The problem at this site is one of mixed chemistry. The target presents a greasy patch of leucines and a phenylalanine, but lysines and arginines are scattered through and around it, with only an occasional acid. A binder therefore has to bury nonpolar surface while finding suitable partners for a good deal of positive charge. The target is a (S)-ureidoglycine aminohydrolase cupin domain-containing protein from Aspergillus niger, possibly one domain of it, and the binder is a nanobody. Both the structures and the changes in binding described here are a model's predictions; none of them was observed in an experiment.

Target sequence: MTFQHYPQAQSKFEIPLRLGNNVYLGDVLSNHETNPGNPFSAGFFKQTKGEPLKDFVYKSDEMKIILEGEVIVTDAEGNKVTGKPGDVFFFPKGKPFTFDTPDYVLAFLVIQRPPLDALKK

Starting nanobody: EVQLVESGGGLVQPGGSLRLSCAASGRTDSLFAVGWFRQAPGQEREFVALILWDYPLTDYSDSAKGRFTISRDNAKNTVYLQMNSLKPEDTGVYFCAANTYNNAEYQYWGQGTQVTVSS

In silico complex, binder last:
């Protein structure tokens, strides 16, 4: 098979807890083996009610689609958007953002960096 | 170029604690992840823990989870591995390693620091 297929990844991928008790992030796939100099990775972000992910500064460009729940995104200028299922976001490198949720959010993302699982080898 | 220097290894009794340090210098602005690996004689090197250079995101091996804590001091460009409840199985040379945003493989390695857990 010359492509990769992850059936029902949204419900079956176990997203690791990464920060505090409420921010989860895990990569499903990446092109890093064929494009090591400029890899991108794709996977899931989950946040549950709790401490906001405050002033997160991206070191890579990221695109994100909201799949479930809602996310409150605040930029450095104080602009605030509530993301809902189907909404697409672009987060440019070098800019800080705050992510919060009233209940939970699940998103799929693509980001310009190596996959996190490759770091464990 | 990036240089990594480990310190803090030693001899400790089972159940004891050690704190390892990994001081990074050089062109550290390109680093993506810093990891700790260990190698016992006659064994393959194995992953212990990682932290992202620019984020407080961490991950651990199954054997380290619950006993070890990786952290970073932003002002000192230093990554720490706090090792508690040490067991004889934790004995080995511990290496600090780092990679970049353009290569998932760890390209920079320290010289290693010996950890010996023995009664």
């Amino acid at each position: 098979m010359t492509f990769q297929h992850y059936p029902q990844a949204q419900s079956k991928f176990e997203i690791p807890l990464r920060l505090g008790n409420n921010v989860y992030l895990g990569d499903v796939l990446s092109n890093h083996e064929t494009n090591p100099g400029n890899p991108f990775s794709a996977g899931f972000f989950k946040q549950t009610k709790g401490e906001p992910l405050k002033d997160f500064v991206y070191k890579s460009d990221e695109m994100k689609i909201i799949l479930e729940g809602e996310v409150i995104v605040t930029d450095a200028e104080g602009n605030k958007v509530t993301g809902k299922p189907g909404d697409v976001f672009f987060f440019p490198k070098g800019k800080p953002f705050t992510f919060d949720t009233p209940d939970y959010v699940l998103a799929f993302l693509v980001i310009q960096r190596p996959p996190l699982d490759a770091l464990k080898k | 170029e990036v240089q990594l220097v480990e310190s803090g290894g030693g001899l400790v009794q089972p159940g004891g604690s050690l704190r390892l340090s990994c001081a990074a210098s050089g062109r550290t602005d390109s680093l993506f992840a810093v990891g700790w690996f260990r190698q016992a004689p006659g064994q393959e090197r194995e992953f212990v823990a990682l932290i992202l250079w620019d984020y407080p995101l961490t991950d651990y091996s199954d054997s380290a989870k619950g006993r070890f804590t990786i952290s970073r001091d932003n002002a000192k460009n230093t990554v720490y591995l706090q090792m508690n409840s040490l067991k004889p199985e934790d004995t080995g040379v511990y290496f600090c390693a780092a990679n970049t945003y353009n290569n998932a493989e760890y390209q920079y390695w320290g010289q290693g620091t010996q950890v010996t857990v023995s009664s």

Residues are numbered sequentially along each chain as shown, not by an antibody scheme. On the target, the site is built from strand and loop residues such as R18, L19, F56, K59 and R113, together with a helix carrying L116, L119 and K120. In the starting model, the nanobody's F32 (CDR1) lay against the target's R113, P114, L116 and L119. Its CDR2 supplied L52 against L116, Y55 against F56 and K59, and D59 in salt bridges with R18 and K120. From CDR3, Y101 touched K59 and R113, while Y106 reached L119. Mutations were tried in turn, each on the best design so far, called the parent.

The first candidate carried D59->F + Y106->F, and it was predicted to weaken binding. In the parent, D59 in CDR2 formed salt bridges with the target's R18 and K120, and the side chain of Y106 in CDR3 hydrogen-bonded to the backbone of L119. Neither new ring could be placed reliably. Both mutations removed polar groups that had partners, which may be why the candidate lost ground, but the pair does not show which mattered more. The parent was kept.

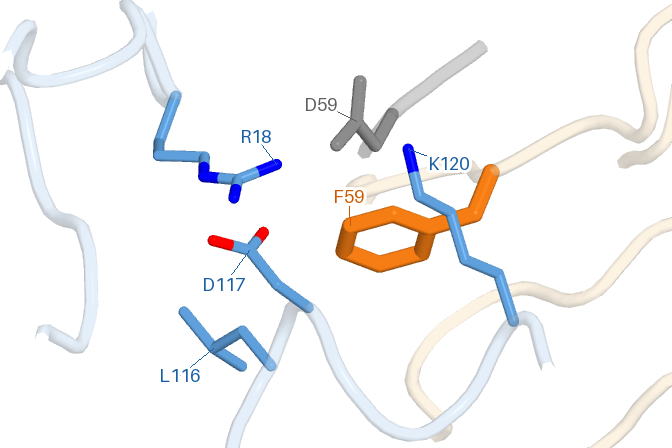
Close-up of D59->F, with the old side chain in gray, the new one in orange and the target's R18, L116, D117 and K120 in blue. Only one of the repeated predictions is pictured each time, with dashes for its possible hydrogen bonds; a bond that most other predictions lack is treated as absent in the text.

Next came Y55->H in CDR2, a single mutation that was also predicted to weaken binding. Y55 had rested on the target's F56 and K59, and its side chain hydrogen-bonded to the K59 backbone. H55 kept only the contact with F56. A likely reason is that the smaller, more polar ring covered this part of the target less well. The parent stayed in place.

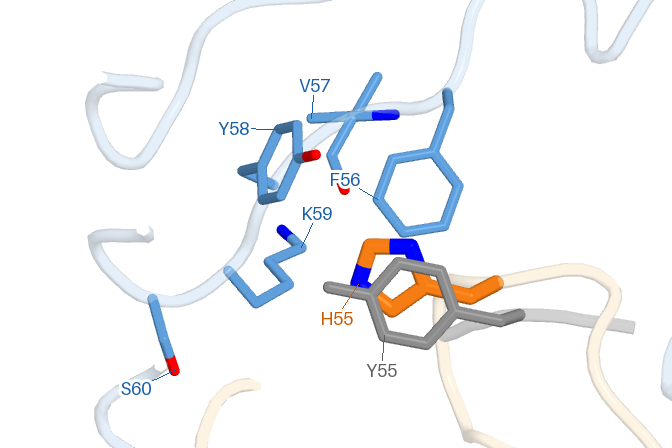
Close-up of Y55->H beside the target's F56, V57, Y58, K59 and S60.

The candidate F32->Y + L52->R changed CDR1 and CDR2 together. The model predicted weaker binding. F32 had covered the target's R113, P114, L116 and L119, and L52 had sat against L116; neither replacement settled into a dependable position. R52 placed a positive charge where a nonpolar side chain had met a leucine, a plausible handicap, though F32->Y could have contributed as well. Neither mutation was carried forward.

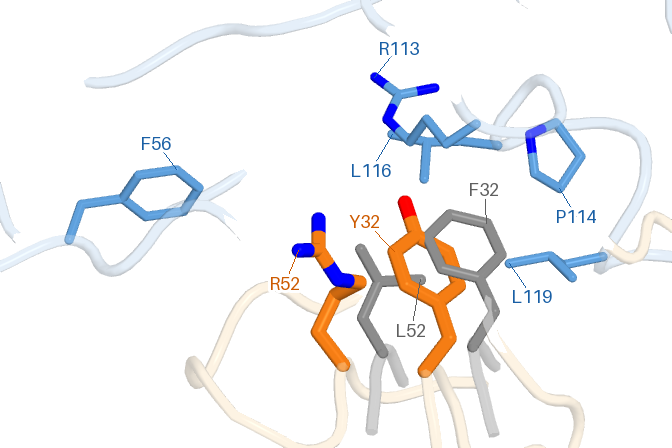
Close-up of F32->Y + L52->R, with the target's F56, R113, P114, L116 and L119.

With L57->Q + A104->V, binding was predicted to weaken by a large margin. In the parent, L57 of CDR2 lay along the target's R18, and A104 of CDR3 fitted against H32 and P114. The positions of both new side chains were uncertain. Q57 is more polar than L57 and V104 is bulkier than A104, so either change could have disturbed the fit; the pair cannot separate them. The parent remained the same.

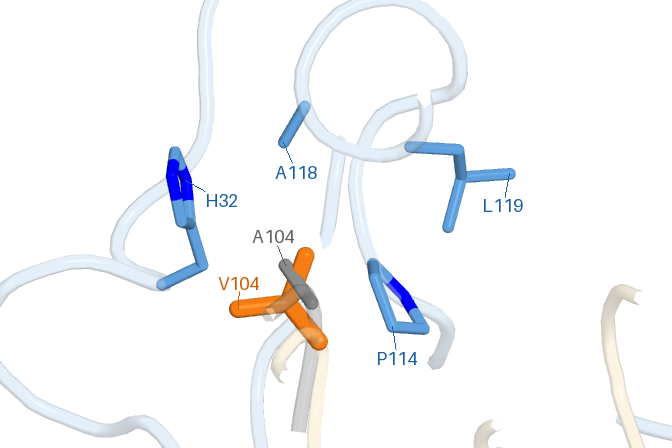
Close-up of A104->V near the target's H32, P114, A118 and L119.

Position 55 was revisited in Y55->K + A104->G, which was predicted to weaken binding greatly. This replaced the aromatic side chain that touched the target's F56 and K59, and removed the small methyl group that A104 held against H32 and P114. The model could not place K55 or G104 with confidence. A positive charge brought near K59 is a reasonable suspect, but the loss of A104 may have added to the damage. The parent was retained.

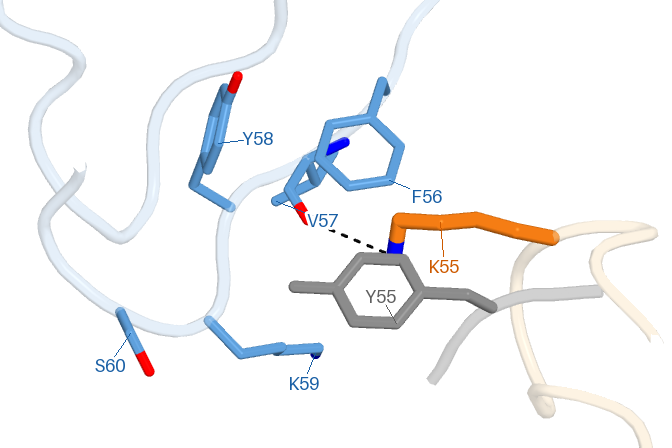
Close-up of Y55->K and the target's F56, V57, Y58, K59 and S60.

N99->L, in CDR3, was predicted to weaken binding. N99 had only a marginal contact with the target's L119, and the model gave no trustworthy placement for L99. On paper, a nonpolar side chain might have been expected to suit a leucine, so the contacts leave this result unexplained. The parent did not change.

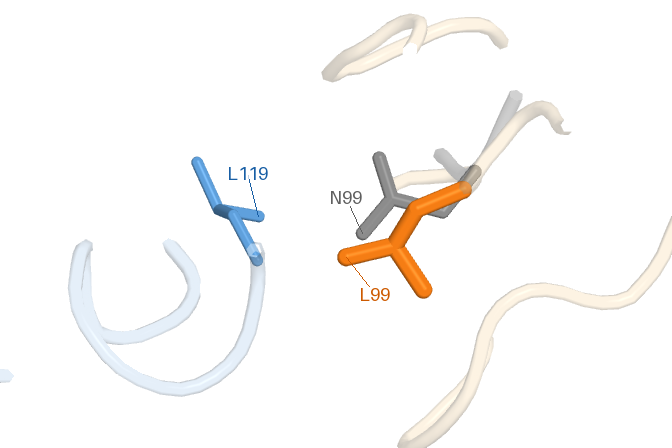
Close-up of N99->L beside the target's L119.

In the candidate A33->I + Y55->M, predicted binding was about the same as the parent's. I33 in CDR1 still touched the target's L119, as A33 had. M55 kept the contact with F56 but gave up K59, including the hydrogen bond to its backbone, while the binder's N99 moved against L119. Because Y55->H had lost the same K59 contacts, that loss alone cannot account for its poorer result; M55 may have fared better because it is large and nonpolar, or I33 may have compensated. With no gain, the parent was kept.

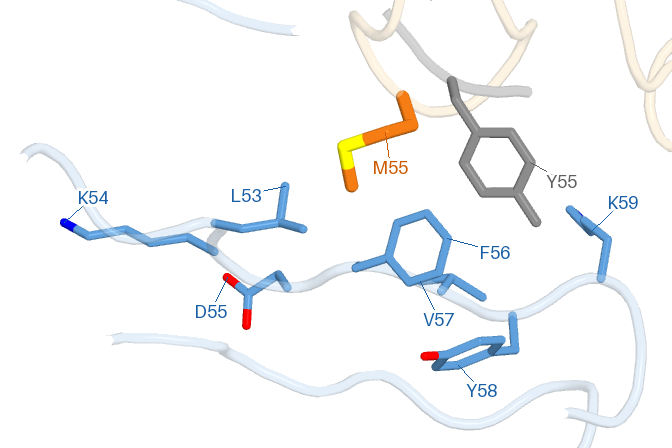
Close-up of Y55->M, with the target's L53, K54, D55, F56, V57, Y58 and K59.

D59->L left binding predicted to be essentially unchanged. The salt bridges from D59 to the target's R18 and K120 disappeared, yet L59 still lay against both residues and added a contact with L116. Elsewhere, the binder's Y55 gained L19 and Y101 lost R113. Nonpolar contact probably made up for the missing charge, so the acid at this position looked useful but replaceable. The parent, with D59, was retained.

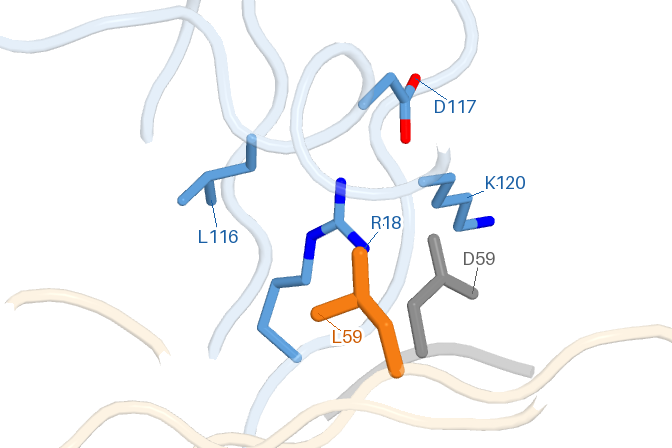
Close-up of D59->L against the target's R18, L116, D117 and K120.

Y101->M replaced an aromatic residue in CDR3 with a flexible, nonpolar one, and it was predicted to strengthen binding. M101 touched the same target residues as Y101 had, K59 and R113. The side chain of the binder's T58 gained a hydrogen bond to the R18 backbone, while F32 lost P114. Since the contacts at position 101 itself were unchanged, they do not clearly explain the gain. Y101->M was carried forward, making this candidate the new parent.

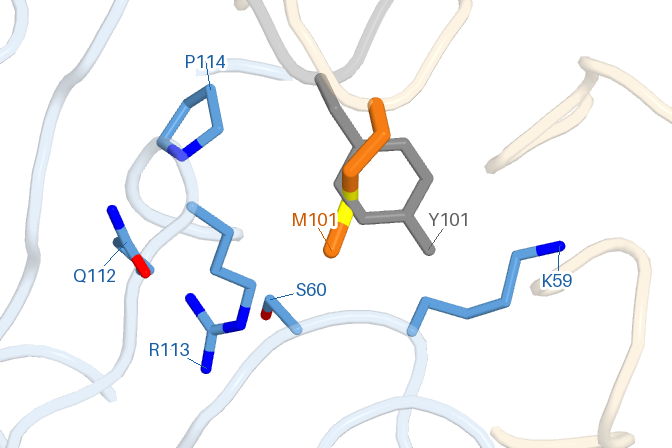
Close-up of Y101->M near the target's K59, S60, Q112, R113 and P114.

The candidate F32->D + N102->M, built on the M101 parent, was predicted to weaken binding. D32 formed a salt bridge with the target's K59, but the contacts that F32 had made with R113, L116 and L119 were gone. N102 in CDR3 had only grazed P36, and M102 only grazed P114. The new charge pair probably did not repay the lost nonpolar cover, although the contribution of N102->M is unknown. The M101 parent stood.

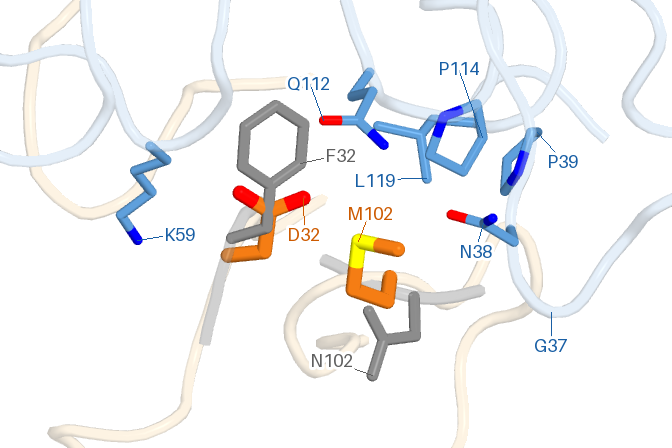
Close-up of F32->D + N102->M, with the target's G37, N38, P39, K59, Q112, P114 and L119.

T58->W, in CDR2, was predicted to weaken binding. T58 had hydrogen-bonded to the R18 backbone of the target through both its own backbone and its side chain; W58 lost both bonds and lay against L19 instead. Other binder residues shifted too: A33 gained L119 and Y55 gained Y58, while F32 lost L116 and L57 lost L19. The large ring probably displaced a compact polar fit that its new contacts did not replace. The parent was unchanged.

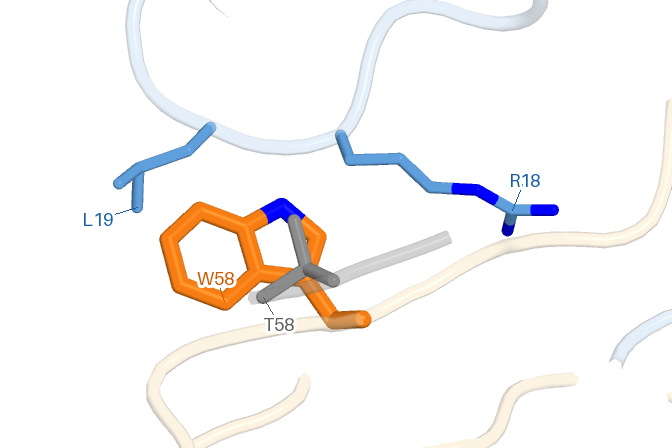
Close-up of T58->W beside the target's R18 and L19.

D29->E + L31->G altered CDR1 at its edge, and the prediction was for weaker binding. D29 and L31 had both made only slight contact with the target's K59, and neither E29 nor G31 kept a steady contact with the target. A33 gained L119. The first mutation preserved the charge and the second removed a side chain, but such marginal contacts offer no firm explanation. Neither mutation was kept.

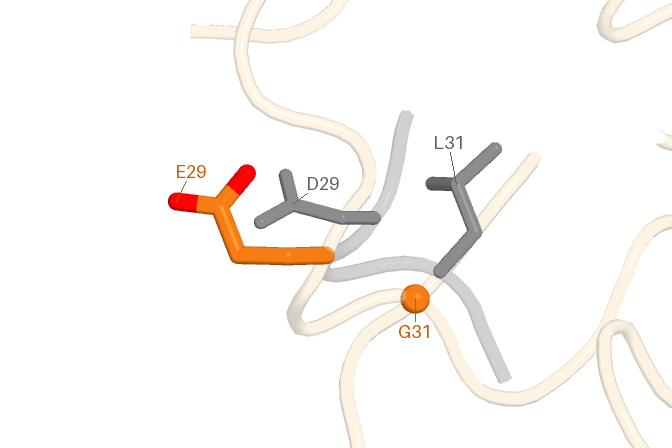
Close-up of D29->E + L31->G, where no target residue is close enough to be drawn.

The candidate L57->M + M101->E was predicted to strengthen binding. In CDR2, M57 retained the target's R18 and F56 and exchanged L19 for L53. In CDR3, E101 kept K59, gave up R113 and formed a salt bridge with K93, while the binder's F32 also came to rest on K59. An acid among lysines is a sensible source of the gain, but the two mutations arrived together and the credit cannot be divided here. Both were carried forward, giving a parent with M57 and E101.

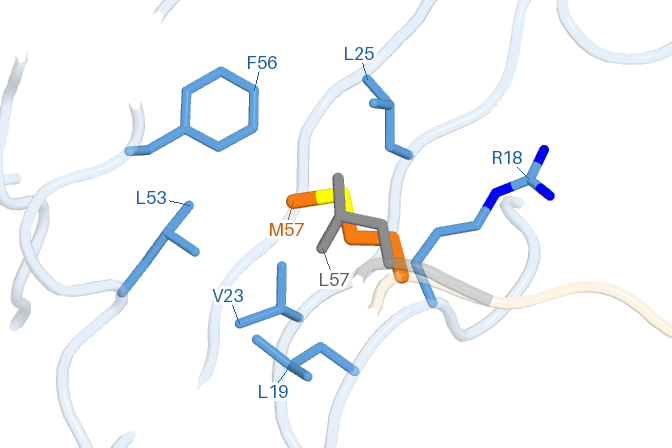
Close-up of L57->M, with the target's R18, L19, V23, L25, L53 and F56.

For E101->R + N102->M, the model predicted much weaker binding. R101 lost the salt bridge to the target's K93 and placed its positive charge close to K59, although its side chain hydrogen-bonded to the K59 backbone. M102 made only slight contacts, now with P36, G37 and N38, and F32 lost K59. Repulsion between like charges is a likely part of the cost, with some doubt left by N102->M. The M57 and E101 parent was kept.

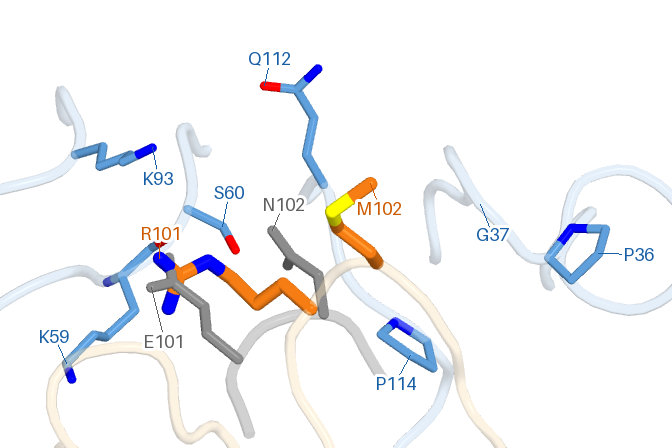
Close-up of E101->R + N102->M near the target's P36, G37, K59, S60, K93, Q112 and P114.

A33->P, a single mutation in CDR1, was predicted to weaken binding greatly. P33 made firmer contact with the target's L119 than A33 had, and the binder's L52 gained L116. Against that, F32 lost both L116 and L119, and Y55 lost its hydrogen bond to the K54 backbone. The loss of the aromatic cover from F32 may explain much of the drop. The parent was retained.

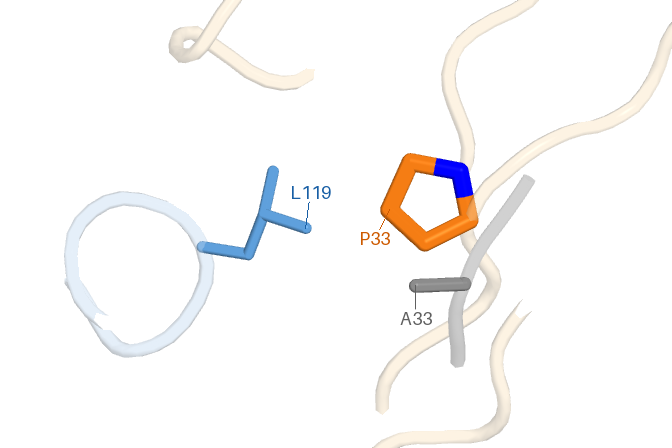
Close-up of A33->P beside the target's L119.

E101->Y returned the starting residue to position 101 while leaving M57 in place. It was predicted to weaken binding by a wide margin. Y101 lost both the contact with K59 and the salt bridge to K93, merely grazing the target's S60, R113 and P114, and F32 let go of K59. Tyrosine carries no negative charge to offer those lysines, which probably matters here. E101 remained in the parent.

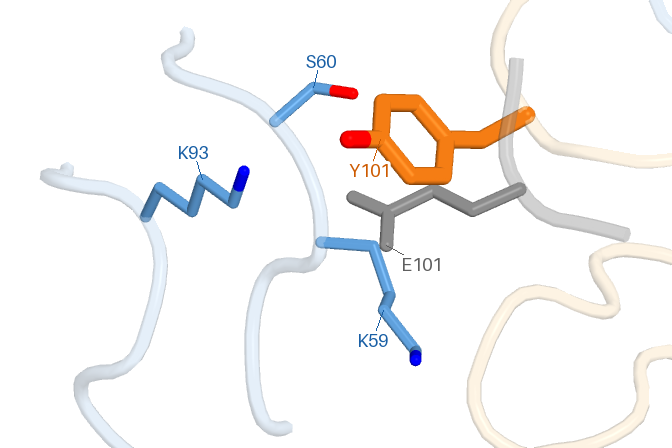
Close-up of E101->Y with the target's K59, S60 and K93.

With Y55->G, CDR2 lost a whole side chain, and binding was predicted to become far weaker. In this parent, Y55 touched the target's L19, L53, K54 and F56 and hydrogen-bonded to the K54 backbone through its side chain. G55 had no steady contact with the target. The simplest inference is that glycine is too small to fill the space or replace those interactions. Y55 was kept.

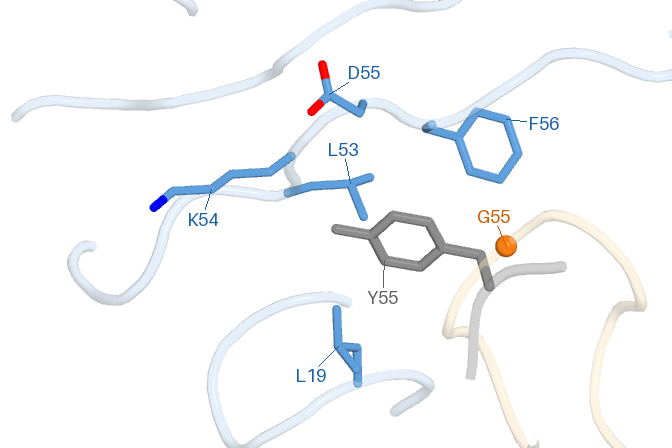
Close-up of Y55->G against the target's L19, L53, K54, D55 and F56.

D54->N, also in CDR2, was predicted to weaken binding. N54 still rested on the target's K59, but the salt bridge that D54 had made there was lost, as was the contact between F32 and K59. The two side chains are similar in size, so the missing negative charge is the likeliest reason. The parent stayed as it was.

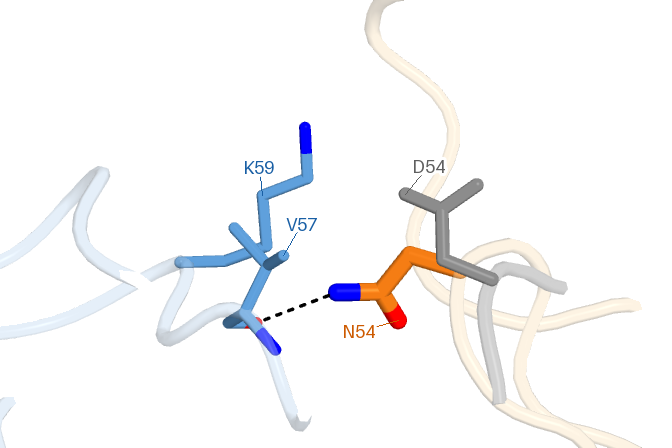
Close-up of D54->N with the target's V57 and K59.

A33->S + Q107->H was predicted to weaken binding. S33 made the same marginal contact with the target's L119 as A33 had, and neither Q107 nor H107 in CDR3 touched the target steadily. The binder's A104 gained A118. Nothing in these contacts accounts for the drop, and the pair does not reveal which mutation caused it. The parent was left unchanged.

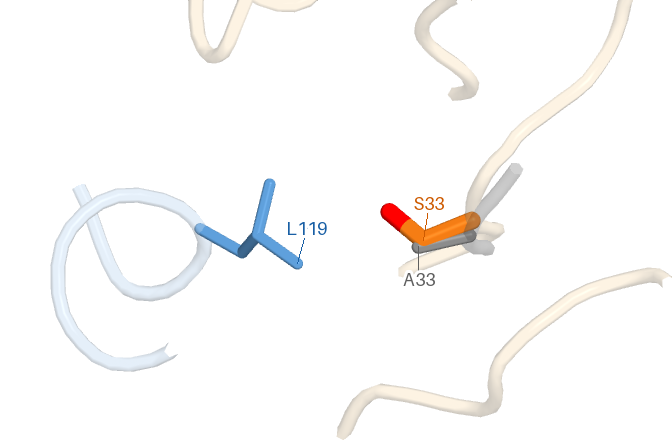
Close-up of A33->S beside the target's L119.

The best design overall was thus the parent with L57->M and Y101->E relative to the starting nanobody. Its binding was predicted to be far stronger than the start's, and confidence in its modelled interface was moderate.

Final nanobody: EVQLVESGGGLVQPGGSLRLSCAASGRTDSLFAVGWFRQAPGQEREFVALILWDYPMTDYSDSAKGRFTISRDNAKNTVYLQMNSLKPEDTGVYFCAANTENNAEYQYWGQGTQVTVSS

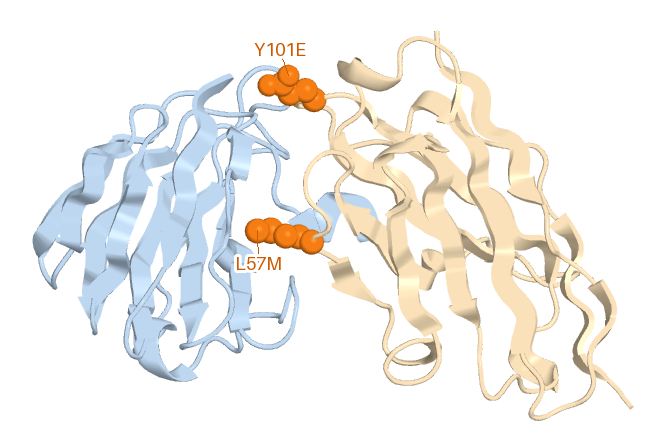
The whole final complex, with the target in pale blue, the binder in pale orange and the side chains that differ from the start as orange spheres.

Taken together, the predictions favored a binder that set acids against the target's lysines while keeping its nonpolar cover. Position 101 wanted a negative charge near K59 and K93: tyrosine was much worse there, and so was arginine, although arginine was tested with N102->M. Position 54 also favored an acid. At 59, D paired with R18 and K120, but L did about as well, so charge was not essential there.

Position 55 called for a large side chain that could cover F56 and its neighbors. Y served best, M was tolerated alongside A33->I, and H and especially G were poorer. F32 appeared to be worth keeping as an aromatic, nonpolar cover for L116 and L119, though its replacements were tested only in pairs. M57 suited the surface around R18, L53 and F56, but its own share of the gain was never isolated. T58 favored a small polar residue over a bulky ring.

The predictions advised against proline at 33 and leucine at 99, and against adding positive charge near K59. They also gave reason for caution in changing A104, where both a larger and a smaller residue appeared in much weaker candidates, each time with a second mutation.